# Mutating a minibinder against a Dps family protein

Target, a Dps family protein from Clostridium hydrogeniformans (possibly one domain of it): MAINNLQKELNIFLSNLGVLNVKLHNLHWYIKGQGFFELHKLFEKLYDEASDQLDEVAEGLLIIEGTPFASLKEYLDNATIKERGMGSVSSREAINIVEEDYKLLLDNAKKILEIAEEDKVQIIVDMMAGFIGAYEKFLWMVRSYNS

Starting binder, 94 residues: QLETLLEEYLRDFLRRRRERRARRGDDDSSNFLSEFLDFLDDFFDAFDAFLRAHGGSRDAVLYMMFDFLDLVRYFRRRRRRRFRRRLRRYRRNQ

The site is almost entirely helical. It includes the target's hydrophobic L42, L46, F138, W140, M141 and Y145, its basic K41, K45 and K137, and an acidic stretch from D48 to E59. The binder faces it with helices 2 and 3.

All structures and outcomes here come from computer prediction, and none from measurement. Each round mutates the best binder so far, called the parent, and is compared with it.

## Round 1

Q: Binder F68 packs against target A134, K137, F138 and M141, while binder R77 forms a salt bridge with target D52. What do F68->A and R77->K do together?

A: Predicted binding is greatly reduced, and the parent stays. The variant has no reliable pose, so its contacts are unknown. Removing a ring from a hydrophobic patch seems more disruptive than exchanging positive residues, but neither mutation is tested alone.

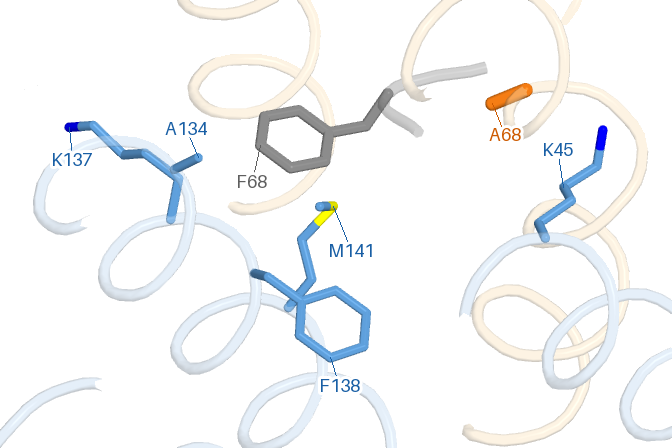
F68->A laid onto the parent's pose near target K45, A134, K137, F138 and M141, with the old side chain gray, the new one orange and target residues blue. Here and below, any dashes link polar atoms that lie close in one sampled model; the text counts only contacts that most of the models share.

## Round 2

Q: F36, on binder helix 2, rests on target G130. How does F36->E fare?

A: The variant is predicted to bind more weakly and is dropped. E36 only grazes G130. Glycine leaves the target's helix backbone exposed, and a broad ring probably covers it better than a polar side chain can.

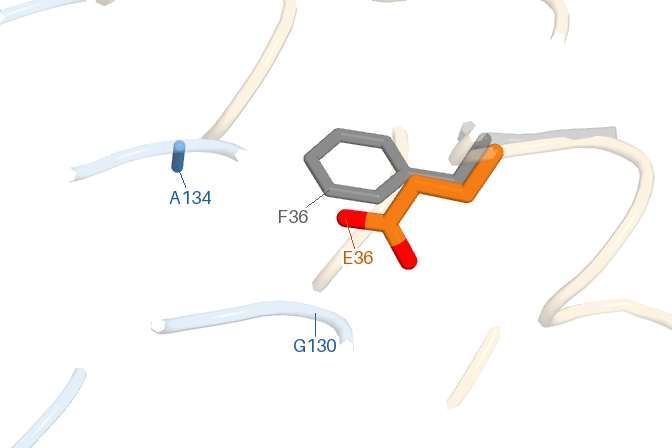
F36->E with target G130 and A134.

## Round 3

Q: On helix 2, binder L33 touches target D126 and A129, and binder L40 touches G133, A134 and K137. What follows from L33->W with L40->M?

A: The pair ranks worse and is discarded. W33 adds contact with G130, but M40 retains only K137. Leucine may fit the shallow surface at G133 and A134 better, though the bulky tryptophan could also be responsible.

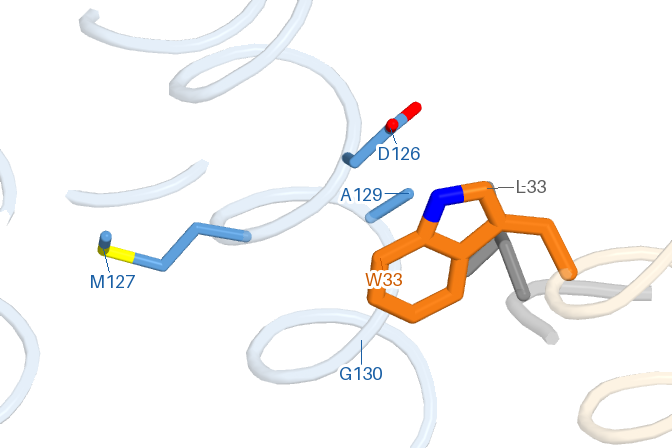
L33->W with target D126, M127, A129 and G130.

## Round 4

Q: Binder F44 lies against target K137 and W140. On helix 3, binder R58 packs on target Y145 and hydrogen-bonds to its backbone. What happens with F44->M and R58->K?

A: Predicted binding is improved, and this variant becomes the parent. M44 keeps the old partners and reaches M141, while K58 preserves both interactions with Y145. Elsewhere, binder L62 gains target L39 and binder M65 loses Y145. Flexible methionine may settle better against W140 and M141, but the gain cannot be assigned to either mutation.

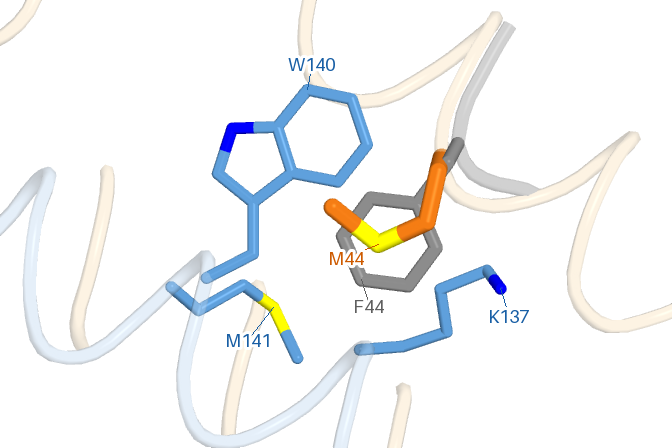
F44->M with target K137, W140 and M141.

## Round 5

Q: Binder Y63, on helix 3, just brushes target E38. What is the effect of Y63->R?

A: The variant is predicted to bind more tightly, so the parent now carries M44, K58 and R63. R63 makes no lasting contact with the target, and the contacts do not explain the gain. One possibility is that positive charge offsets repulsion between target E38 and the binder's nearby D59.

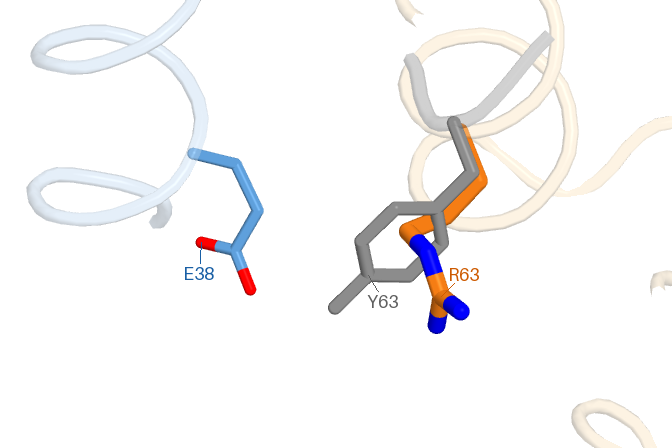
Y63->R with target E38.

## Round 6

Q: Binder F66, on helix 3, spans target E38, K41, L42 and K45. What does F66->L do?

A: Predicted binding is essentially unchanged, and the parent is kept. L66 loses E38 but holds the rest. Covering L42 and the carbon stems of the lysines apparently does not require a ring.

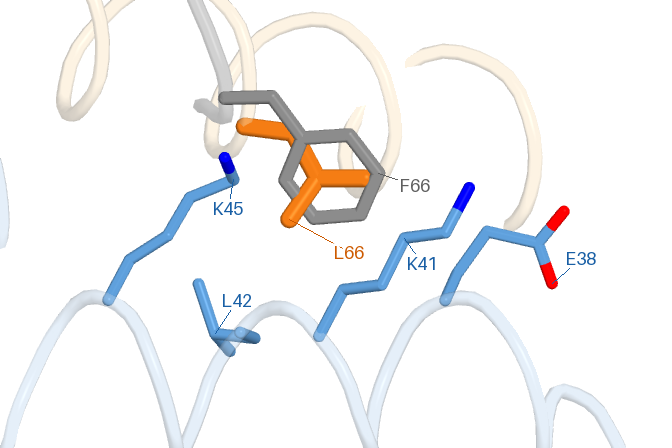
F66->L with target E38, K41, L42 and K45.

## Round 7

Q: Binder D12 sits on helix 1, without a stable target contact. How does D12->G turn out?

A: It ranks worse and is rejected. G12 makes no steady contact either, so the interface offers no explanation. Glycine is a poor helix former and may loosen the binder's own fold.

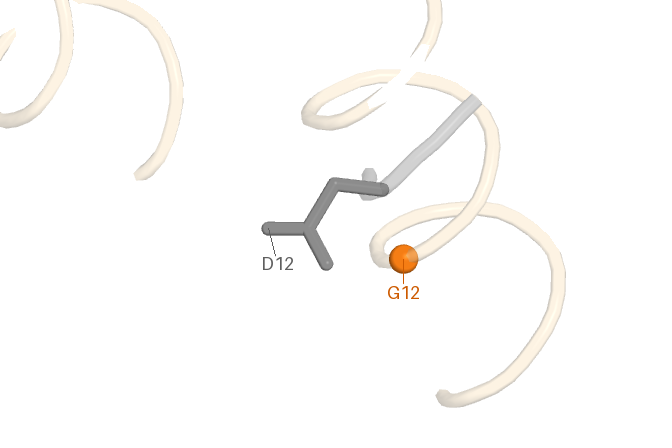
D12->G, with no target residue close enough to draw.

## Round 8

Q: The binder's D48, on helix 2, lightly touches target W140. What comes of D48->E?

A: The variant ranks about level with the parent, which stays. The longer E48 does pack against W140, but this contact seems to add little.

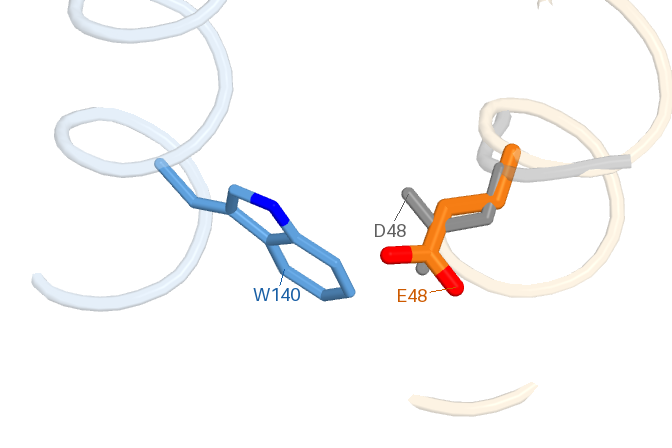
Binder D48->E with target W140.

## Round 9

Q: Binder D70, on helix 3, forms a salt bridge with target K45. What about D70->E?

A: Predicted binding is reduced, so D70 is retained. The bridge survives, but binder R73 stops packing on the target's D48. The shorter aspartate may fit better among its neighbors, although the contacts give no firm explanation.

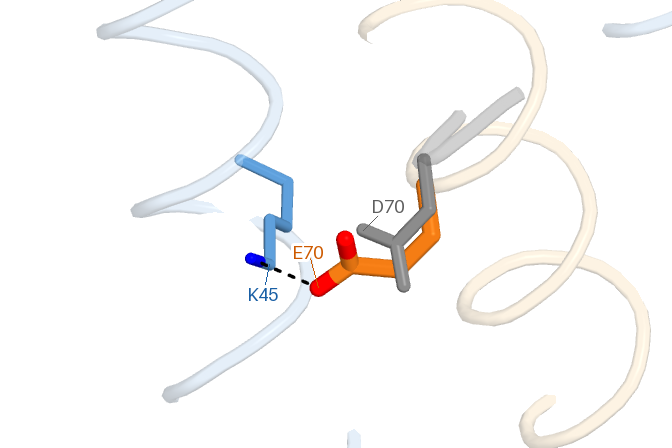
D70->E with target K45.

## Round 10

Q: Binder Y90, near the end of helix 3, packs against E65 in a target loop. What does Y90->A do?

A: Predicted binding is about the same, and the parent stands. A90 no longer holds the loop, and binder F83 loses target I123. These peripheral contacts appear dispensable.

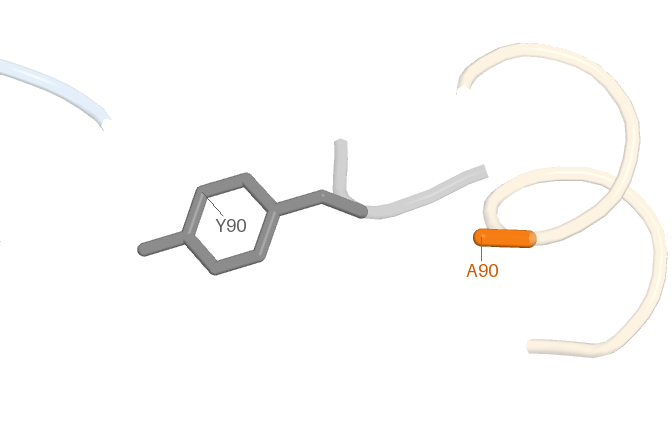
Y90->A with the old binder laid onto the new pose, and no target residue close enough to draw.

## Round 11

Q: In this parent, binder F36 covers target G130 and A134, and binder V61, on helix 3, touches target Y145. How do F36->Q and V61->I fare together?

A: This variant is predicted to bind more weakly and is set aside. I61 adds S144, but Q36 hardly meets G130, and binder L40 loses target G133. The resemblance to round 2 points toward loss of the ring, since glutamine is polar but uncharged. The pair alone cannot establish that.

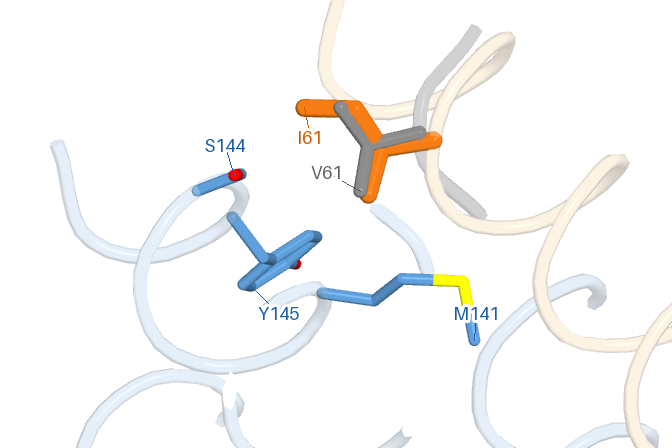
V61->I with target M141, S144 and Y145.

## Round 12

Q: Binder V61 contacts target Y145, and binder F66 contacts E38, K41, L42 and K45. What happens when V61->I joins F66->L?

A: Predicted binding is unchanged or nearly so, and neither mutation is kept. I61 again reaches S144, and L66 holds all of phenylalanine's partners. Isoleucine appears tolerated at 61, making F36->Q the likelier cause in round 11.

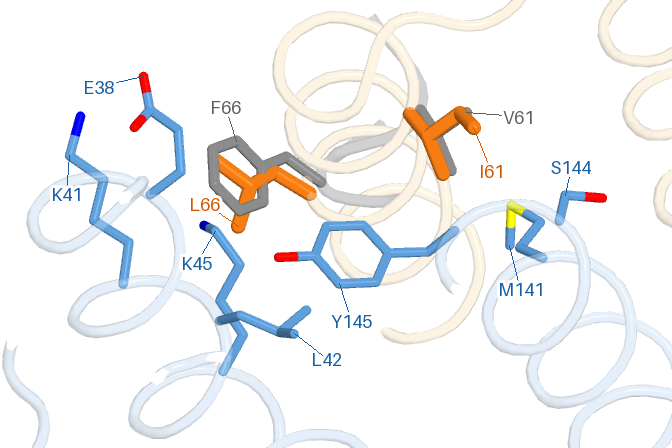
F66->L and V61->I with target E38, K41, L42, K45, M141, S144 and Y145.

## Round 13

Q: Binder D48 skims target W140, and binder R86, on helix 3, skims target I123. What results from D48->E plus R86->A?

A: The ranking hardly moves, and the parent remains. E48 packs on W140 and hydrogen-bonds to it, while A86 has no steady contact. Read with round 8, this suggests that neither mutation matters much, despite the new hydrogen bond.

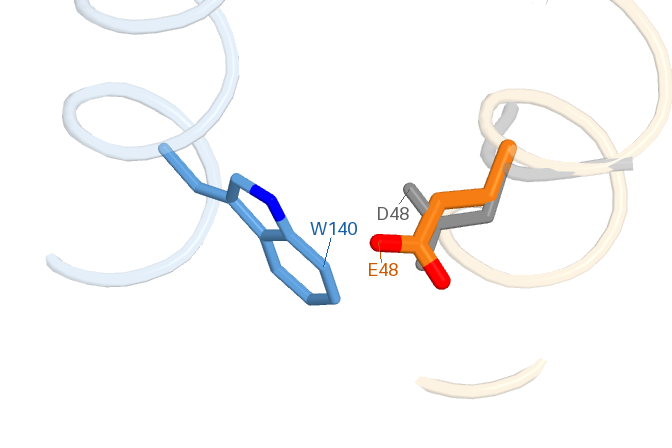
Binder D48->E with target W140.

## Round 14

Q: Binder D41, on helix 2, pairs with target K137 in a salt bridge. How does D41->G compare?

A: Weaker binding is predicted, and the mutation is dropped. G41 has no stable target contact. The lost charge pair is a likely cause, but glycine may also unsettle the helix, as suspected in round 7.

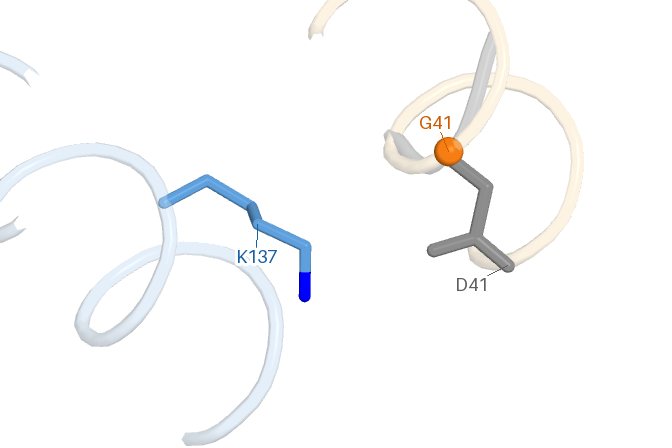
D41->G with target K137.

## Round 15

Q: Binder L69, on helix 3, nestles against target K45, L46 and F138. What does L69->Y do?

A: The variant ranks far worse, so the parent is kept. Y69 retains L46 and F138 but trades K45 for E49. The pocket probably suits a compact hydrophobic side chain and has trouble accommodating a larger ring with a polar hydroxyl.

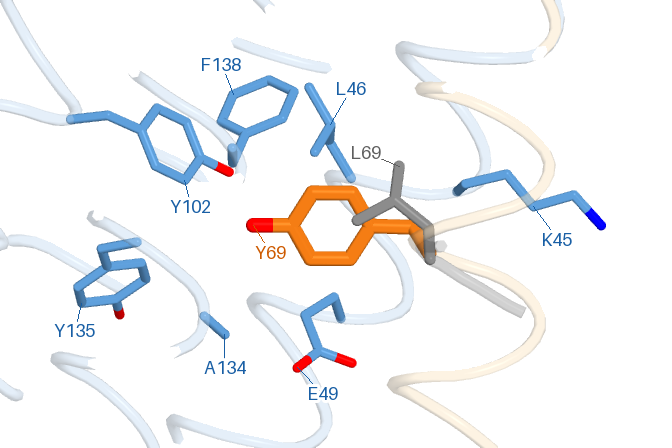
L69->Y with target K45, L46, E49, Y102, A134, Y135 and F138.

## Round 16

Q: Binder F66 lies across target E38, K41, L42 and K45. What is the effect of F66->I?

A: Predicted binding is effectively unchanged, and the parent stays. I66 keeps the same partners. Like leucine, it seems to supply enough hydrophobic surface here.

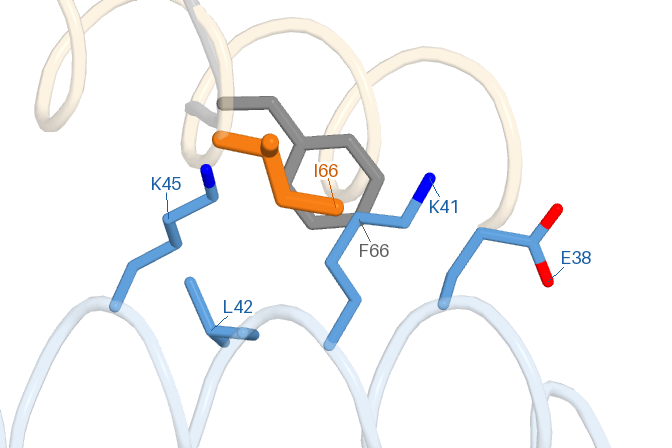
F66->I with target E38, K41, L42 and K45.

## The resulting design

The best design overall comes from round 5 and carries F44->M, R58->K and Y63->R. It ranks far better than the starting binder, and its interface is predicted with confidence.

Final binder: QLETLLEEYLRDFLRRRRERRARRGDDDSSNFLSEFLDFLDDFMDAFDAFLRAHGGSKDAVLRMMFDFLDLVRYFRRRRRRRFRRRLRRYRRNQ

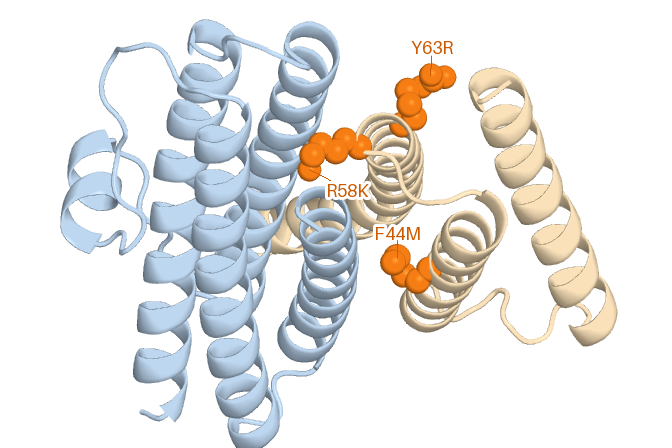
The whole final complex, with the target pale blue, the binder pale orange and side chains that differ from the start as orange spheres.

## What this target wants from a binder

The predictions favor a well-fitted hydrophobic center. Binder L69 suits the pocket at target L46 and F138, and binder F36 covers G130 and A134. Binder F68, against F138 and M141, and L40, against G133 and A134, also look worth keeping, though each was changed only in a pair. At binder position 66, phenylalanine, leucine and isoleucine serve about equally.

Around this center, the predictions favor binder D41 facing target K137 and the short D70 facing K45. The gains come from M44 and K58 together, beside target W140 and Y145 respectively, and from R63 near target E38. Binder R73, R76, R79, R80 and R84 form modelled salt bridges along the target's acidic stretch, but their individual value is untested.

The predictions argue against tyrosine at binder position 69, polar residues at 36, glutamate at 70, and glycine at the helical positions 12 and 41. Added contacts from positions 48 and 61 bring no evident gain, and the side chains at 86 and 90 appear expendable.